# Design review: a 72-residue minibinder against an AIG2-like family protein

The target is an AIG2-like family protein from Alphaproteobacteria, possibly one domain of a longer protein. Its site poses a mixed chemical problem. Acidic residues (D78, E81, D88) sit close to basic ones (R16, R20, K41, K44, K49, R89), aromatic rings (Y8, Y85, Y87) lie between them, and loops around G9, A80 and G84 expose backbone that can hydrogen bond. A binder has to match charge, cover rings and satisfy backbone, all within a small area.

The starting design meets this site with three elements. Helix 1 runs along the target's H75, A83, G84, Y85 and D88. Helix 3 lies near T79, S82 and Y85. The C-terminal tail, binder residues 67 to 72, threads past K41, K44, A80, S10 and Y8. Every structure and every outcome below is a computed prediction made at the interface, not a laboratory measurement, so whether any of these designs really binds is unknown.

Target sequence: MSFVYFAYGSNMLPARLQARCSTARVISTATAQSFGMEFSKQGKDGSGKATLVRSDLPDAATPGVLFEIERSELHLLDTAESAGYGYDRLDDFPVTNNSTGETAPATTYIACAPVPELIPFDWYLALVLAGSHYHSLPQEHNDRLRSIRHVVDTDHSREGRIEALRALSQHRYDDHLSLLRGQS

Starting design, the first running best: EEPEEDVDINNSERYQELFDRVIPLRRRLRDGEIDEEEFLAELAKIAKPGTEVYRALKKHMEDAINGDDGDA

Folding the sequences together gives this model.
Amino acid sequence: MSFVYFAYGSNMLPARLQARCSTARVISTATAQSFGMEFSKQGKDGSGKATLVRSDLPDAATPGVLFEIERSELHLLDTAESAGYGYDRLDDFPVTNNSTGETAPATTYIACAPVPELIPFDWYLALVLAGSHYHSLPQEHNDRLRSIRHVVDTDHSREGRIEALRALSQHRYDDHLSLLRGQS
Amino acid sequence: EEPEEDVDINNSERYQELFDRVIPLRRRLRDGEIDEEEFLAELAKIAKPGTEVYRALKKHMEDAINGDDGDA
Repeated sequence: MSFVYFAYGSNMLPARLQARCSTARVISTATAQSFGMEFSKQGKDGSGKATLVRSDLPDAATPGVLFEIERSELHLLDTAESAGYGYDRLDDFPVTNNSTGETAPATTYIACAPVPELIPFDWYLALVLAGSHYHSLPQEHNDRLRSIRHVVDTDHSREGRIEALRALSQHRYDDHLSLLRGQS
Repeated sequence: EEPEEDVDINNSERYQELFDRVIPLRRRLRDGEIDEEEFLAELAKIAKPGTEVYRALKKHMEDAINGDDGDA
């Protein structure tokens, strides 16, 4: 038995998600209507991570990806997302499947306590942008992502950075800073 | 209900059911409604201390506090 997961941050990149949930398979791109994307989820390292924030603006929407994952791996995803601590898991989150046009519930993760003015690390923003490219999300979304300020992480021993660069390399992004600058 | 002892953490249907019961406890710990001692006491009602399933559930809580943050 499987469940449907809506990814809008770095988990959109298949190598990133499959390193934690090996059964993950892409269903379709999808849209979270009435939500904007921010980097206001606070990481333990002080950096900004992606979250969704409800917006009353009539055109507010965040593109992302629906994955199908075996239910046996839900606890692995919950662990990676620190469910109940940094992110809250929502199991009935409505998303529009861009292939069918239908809106249906999906599992997703949203920051429990958004913090303003956080800045993502370069490797994290690169993962999000690489995922957006992989799934051919709208160019205006890619442009928005490139406009986000990032911090170049100089701690090359940080496990999060090592794992991120490994996933990017599997998608042939061996120079993630060039990706962020648009120099691919 | 008696705490679980013999749950195969690699056969995940039953393990996930237990994990889903732990998630609300983590939220309460995060929100200061309970402390770590109270969290462990509630965890012991879900899985018998000293068993593989108890250690696995406790490790996931510790990883959420001390490990890498999520990706979304």

1. H60Y with A72P binding outlook: likely neutral, so the starting design stays the running best. On helix 3, H60 hydrogen bonds to target T79 and packs against it; Y60 keeps the packing and reaches the backbone of A83 instead. At the tail's end, A72 packs on Y8 and Y87 and pairs with the backbone of G9. P72 holds these and adds E81 and Y109, but neighboring D71 loses its backbone pairing with S10. Gains and losses may roughly cancel, and the two mutations can't be separated.

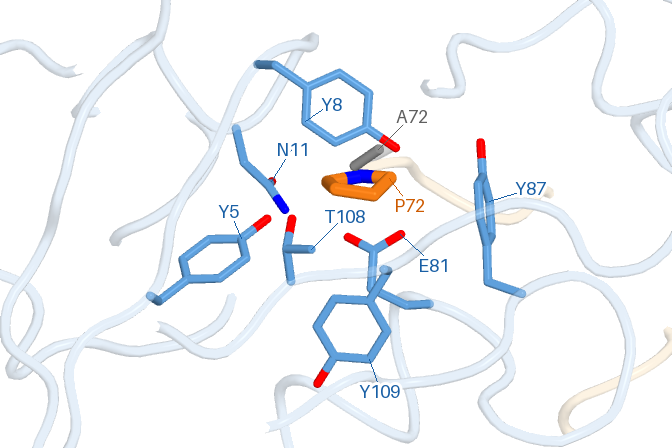
Close-up of A72P, with the old side chain in gray, the new one in orange and target residues including Y8, E81, Y87 and Y109 in blue. Dashes in these pictures mark polar contacts in a single prediction; some don't hold up in repeat predictions, and the text doesn't count them.

2. The binder bearing G67Y is predicted to stick to the target better than the running best, and it takes over that role. G67 opens the tail, where its backbone hydrogen bonds to K44. Y67 gives up that bond and only lightly touches K44. Elsewhere I23 gains packing on D78, while S12 comes away from S72. The contacts at position 67 don't explain the gain.

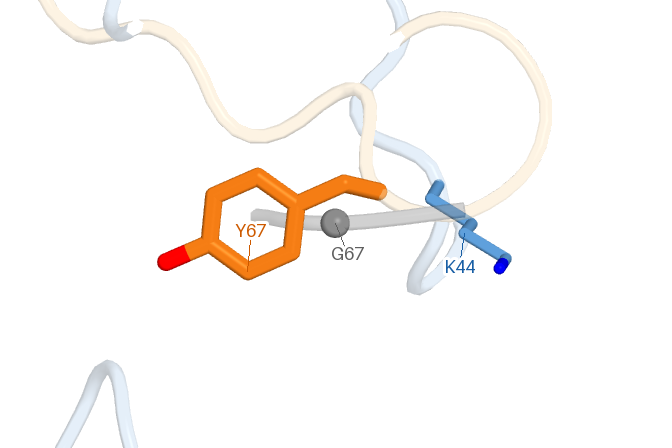
Close-up of G67Y beside target residue K44.

3. D68Q may render the binder, relative to the running best, less potent at binding the target, and it is dropped. In the tail, D68 forms a salt bridge with K41, pairs with the backbone of K44 and packs on Y85. Q68 keeps a backbone hydrogen bond to K41 and packs on K44. Glutamine is similar in shape to an acid but carries no charge, so the lost salt bridge is a likely reason for the decline.

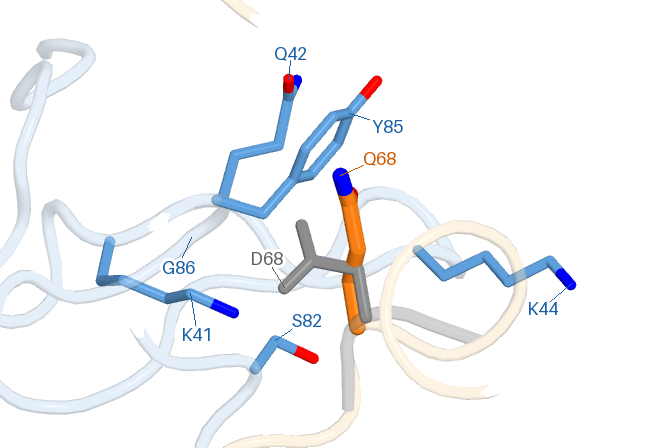
Close-up of D68Q, with target residues K41, K44 and Y85 among those drawn.

4. The complex between the target and the R30W variant is predicted to bind less tightly than the running best, which is kept. R30, late in helix 1, does three jobs: it forms a salt bridge with D88, hydrogen bonds to the backbone of G84 and Y85, and packs on Y85 and C112. W30 retains only the packing on Y85. A large aromatic side chain can cover a tyrosine, but it can't answer the charge of D88, which probably matters here.

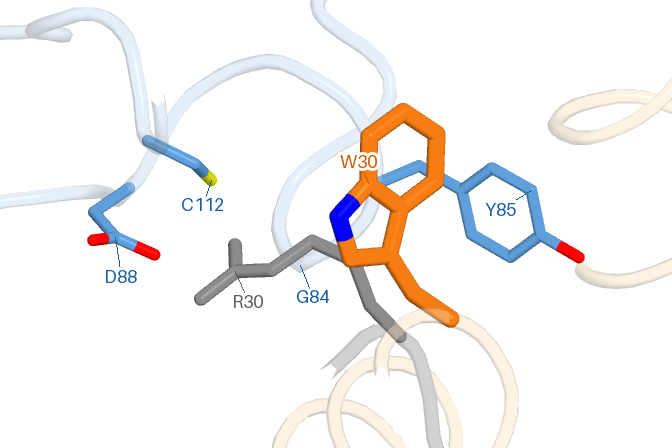
Close-up of R30W, with target residues G84, Y85, D88 and C112.

5. For R30A, binding to the target is predicted to be lower, and the running best stands. This mutation tests the same position with a minimal side chain. A30 still packs on Y85, but the salt bridge with D88 and the hydrogen bonds to G84 and Y85 are gone, and A64 on helix 3 also loses its packing on Y85. Like tryptophan, alanine has no charge to offer D88, a plausible shared cause.

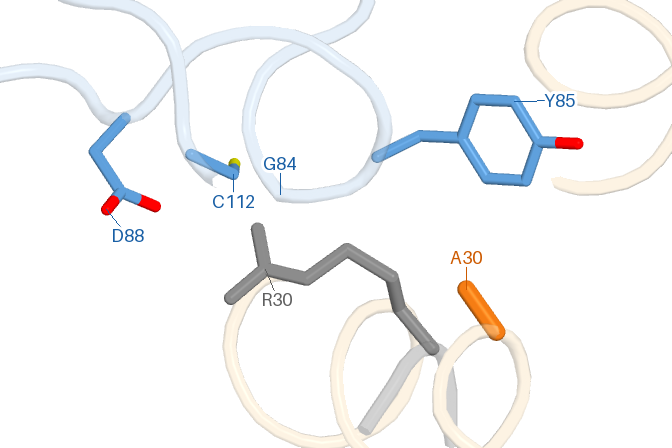
Close-up of R30A, with target residues G84, Y85, D88 and C112.

6. R26I with R30L on the target: probable impairment, with no change of running best. R26, one turn before R30, packs on G84 and Y85; I26 makes no steady contact. L30 packs on Y85 but loses the D88 salt bridge and the backbone hydrogen bonds. Further up the helix, Q16 leaves H75 and D20 loses its salt bridge with R71. The missing charge at position 30 probably contributes, though the pair leaves the share of R26I unknown.

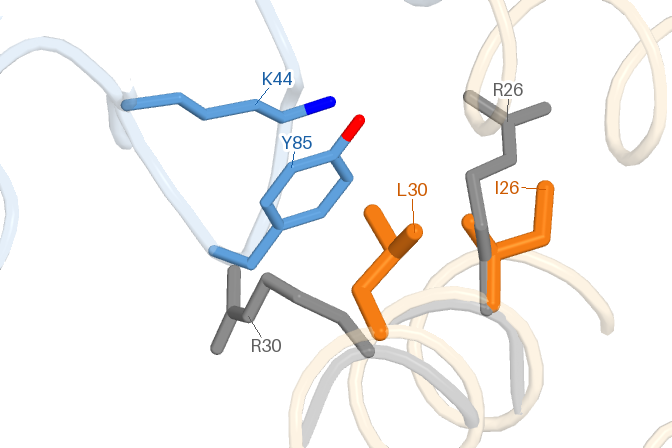
Close-up of R26I and R30L, the old binder laid onto the new pose, with target residues K44 and Y85.

7. G70A binding outlook: likely negative, so the mutation isn't carried forward. G70 sits in the tail, loosely surrounded by K41, K49, A80, E81 and Y87. A70 packs more firmly on E81 and Y87, and D71 gains packing on Y124. By contacts alone this looks like a gain, so they don't explain the predicted loss.

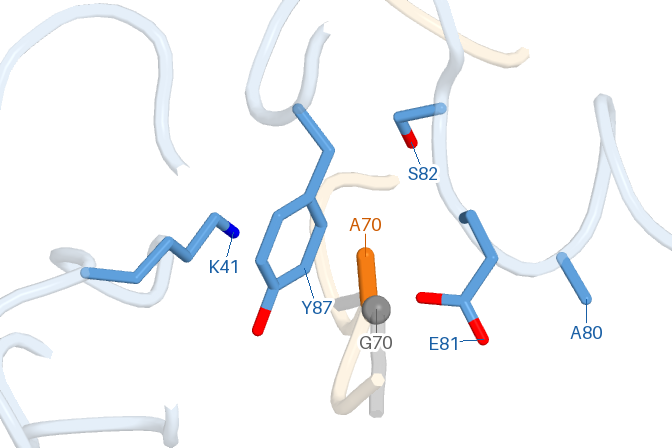
Close-up of G70A, with target residues K41, A80, E81, S82 and Y87.

8. The binder bearing R26L is predicted to stick to the target far better than the running best, and it becomes the new one. R26 packs on G84 and Y85 without an acidic partner; L26 packs on G84 alone. Near the binder's N-terminus, I9 now packs on H75 and N10 on S72, while Q16 trades H75 for a hydrogen bond to R89. A nonpolar side chain may suit this spot better than a charge with no partner, though the contacts hardly account for so large an effect.

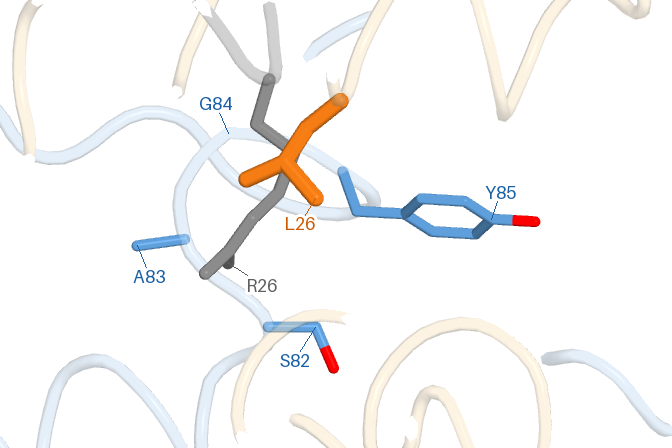
Close-up of R26L, with target residues S82, A83, G84 and Y85.

9. F19M may render the binder, relative to the running best, equally potent at binding the target, and the running best is unchanged. F19, in the middle of helix 1, packs on D78 and A83; M19 keeps D78 only. Q16 swings back from R89 to H75, and the contacts of I9 and N10 disappear. Both side chains are bulky and nonpolar, which may be why the exchange costs little.

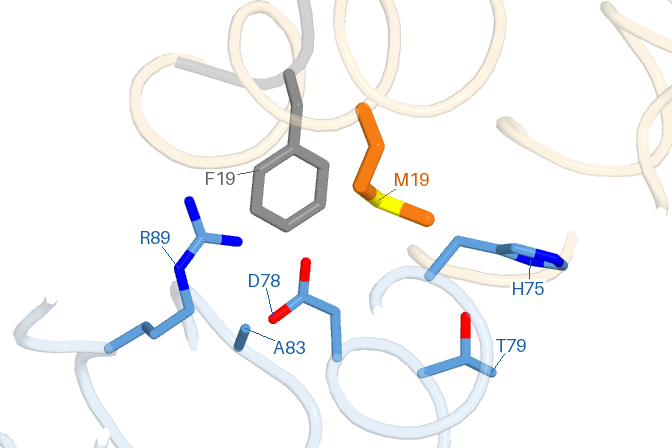
Close-up of F19M, with target residues H75, D78, T79, A83 and R89.

10. The complex between the target and the variant with N11G and D69T is predicted to bind more tightly than the running best, which it replaces. N11, in the loop before helix 1, has no steady contact, and G11 only brushes S72 and H75. In the tail, D69 lies loosely near R20, K49, A80 and S82. T69 hydrogen bonds through its side chain to the backbone of A80 and through its own backbone to S82. A small polar side chain seems to fit here, but the pair doesn't show which mutation brings the gain.

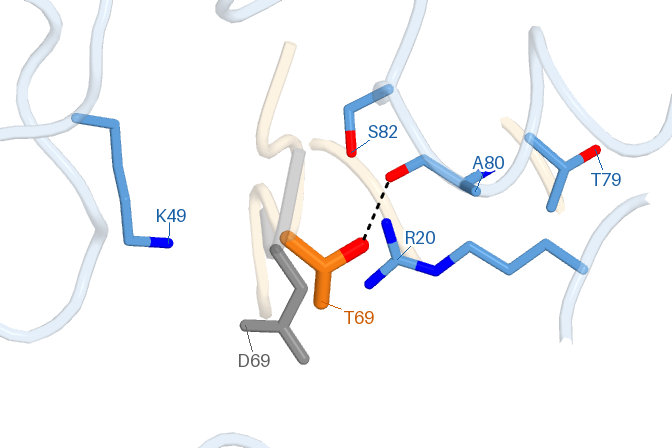
Close-up of D69T, with target residues R20, K49, T79, A80 and S82.

11. For H60V with I65V, binding to the target is predicted to be higher, and this variant becomes the running best. On helix 3, H60 packs on S82 and A83 and hydrogen bonds to the backbone of A83; V60 merely grazes T79. V65 keeps what I65 has, a backbone hydrogen bond to K44 and packing on Y85, as expected of a similar nonpolar side chain. On helix 1, L29 gains packing on Y85 and R30 regains its salt bridge with D88. Those shifts may help, but neither mutation can be credited alone.

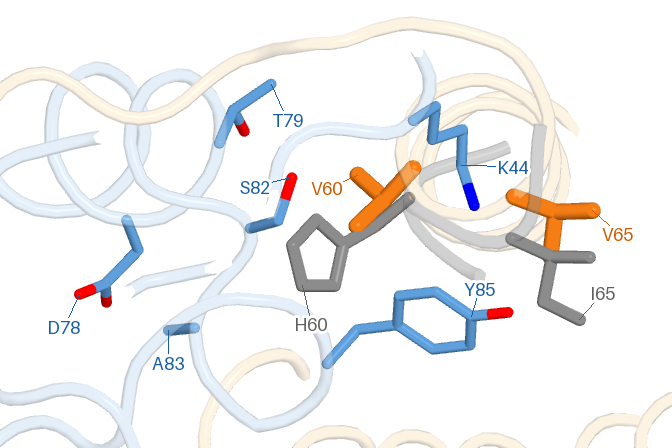
Close-up of H60V and I65V, with target residues including K44, T79, S82, A83 and Y85.

12. Y67G on the target: probable wash, and the running best stays. This mutation restores the original glycine in the tail. Y67 and G67 alike only skim K44, and no other contact changes. With so little contact to lose, an even result is unsurprising.

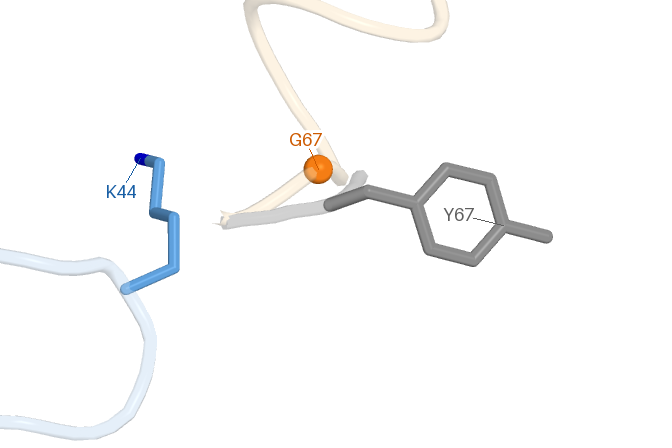
Close-up of Y67G beside target residue K44.

13. R27K with R30M binding outlook: strongly negative, and the pair is rejected. R27 pairs with the backbone of G84 and shares D88 with R30. K27 keeps the positive charge but only packs on G84, while M30 only packs on Y85. Both salt bridges to D88 are lost, and L29 and V65 come off Y85. Leaving D88 unanswered is a likely part of the large predicted drop.

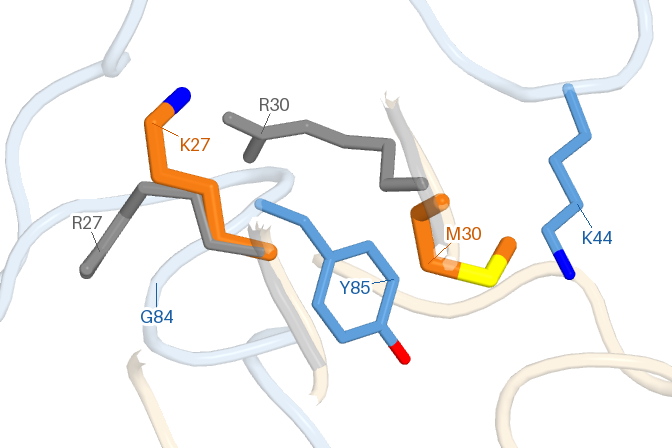
Close-up of R27K and R30M, the old binder laid onto the new pose, with target residues K44, G84 and Y85.

14. The binder bearing R27S and Y67R is predicted to stick to the target about as well as the running best, which remains in place. S27 loses the salt bridge with D88 but keeps the backbone pairing with G84 and adds a side-chain hydrogen bond to that residue's backbone. R67 still only skims K44, while D68 gains a salt bridge with K49. R30 remains to answer D88, which may explain why losing the charge at 27 is tolerated.

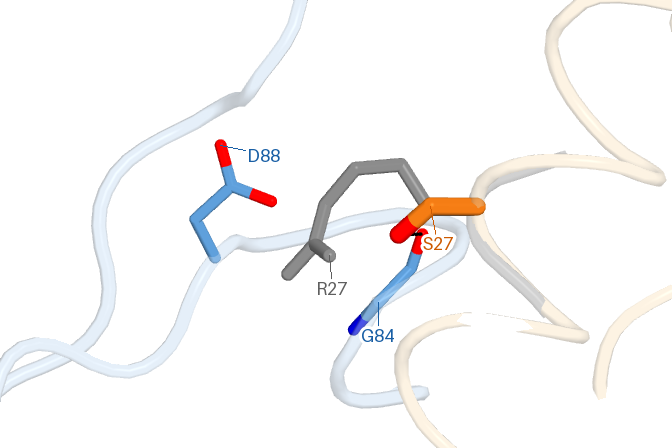
Close-up of R27S, with target residues G84 and D88.

15. R27N with R30A may render the binder, relative to the running best, far less potent at binding the target, so it isn't adopted. In the running best, both arginines bridge to D88 and hold G84, and R30 also packs on Y85 and C112. The variant's predicted placement is too uncertain for its contacts to be read. Neither asparagine nor alanine carries a positive charge, so D88 probably loses both partners.

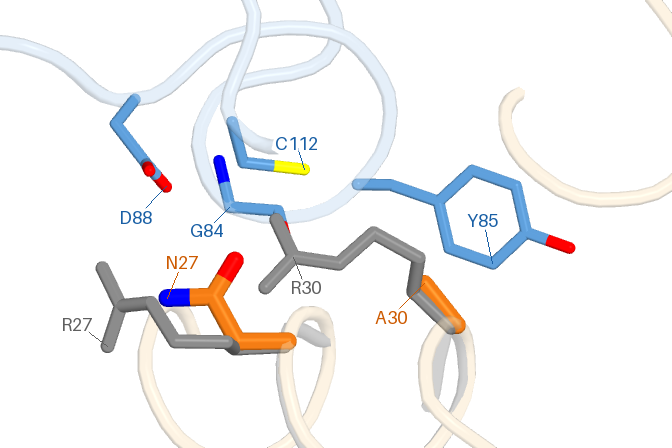
Close-up of R27N and R30A, the variant laid onto the earlier design's pose, with target residues G84, Y85, D88 and C112.

The overall best is the variant with H60V and I65V, which also carries G67Y, R26L, N11G and D69T. It is predicted to bind far better than the starting design, with a confidently modelled interface.

Final design: EEPEEDVDINGSERYQELFDRVIPLLRRLRDGEIDEEEFLAELAKIAKPGTEVYRALKKVMEDAVNYDTGDA

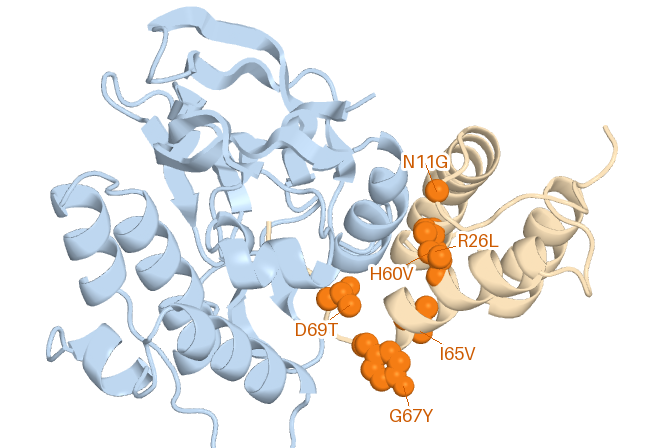
The whole final complex, with the target in pale blue, the binder in pale orange and the side chains that differ from the start as orange spheres.

What this target wants, as far as the predictions favor anything, is a positive charge at binder position 30. R30 meets D88, the backbone of G84 and the ring of Y85 together, and every variant without it is predicted to be worse, whether the replacement is aromatic, small or nonpolar. Position 27 looks more forgiving: serine is tolerated alongside Y67R while R30 stays, and the large losses there came with R30 changed too. Position 26 favors leucine; isoleucine was tried only together with the loss of R30, so it remains unjudged. Position 19 accepts a bulky nonpolar side chain, either phenylalanine or methionine.

On helix 3, valine at 65 keeps the contact with Y85, and valine at 60 is compatible with the best design, though their separate effects are unknown. In the tail, keep the acid at 68, near the target's lysines, and the glycine at 70. Threonine at 69 looks promising beside A80 and S82, with the doubt that it arrived with N11G. Position 67 is permissive: tyrosine helped early, yet returning to glycine later cost nothing. Above all, avoid leaving D88 without a positively charged partner, and don't take added packing alone as a sign of better binding, as G70A shows.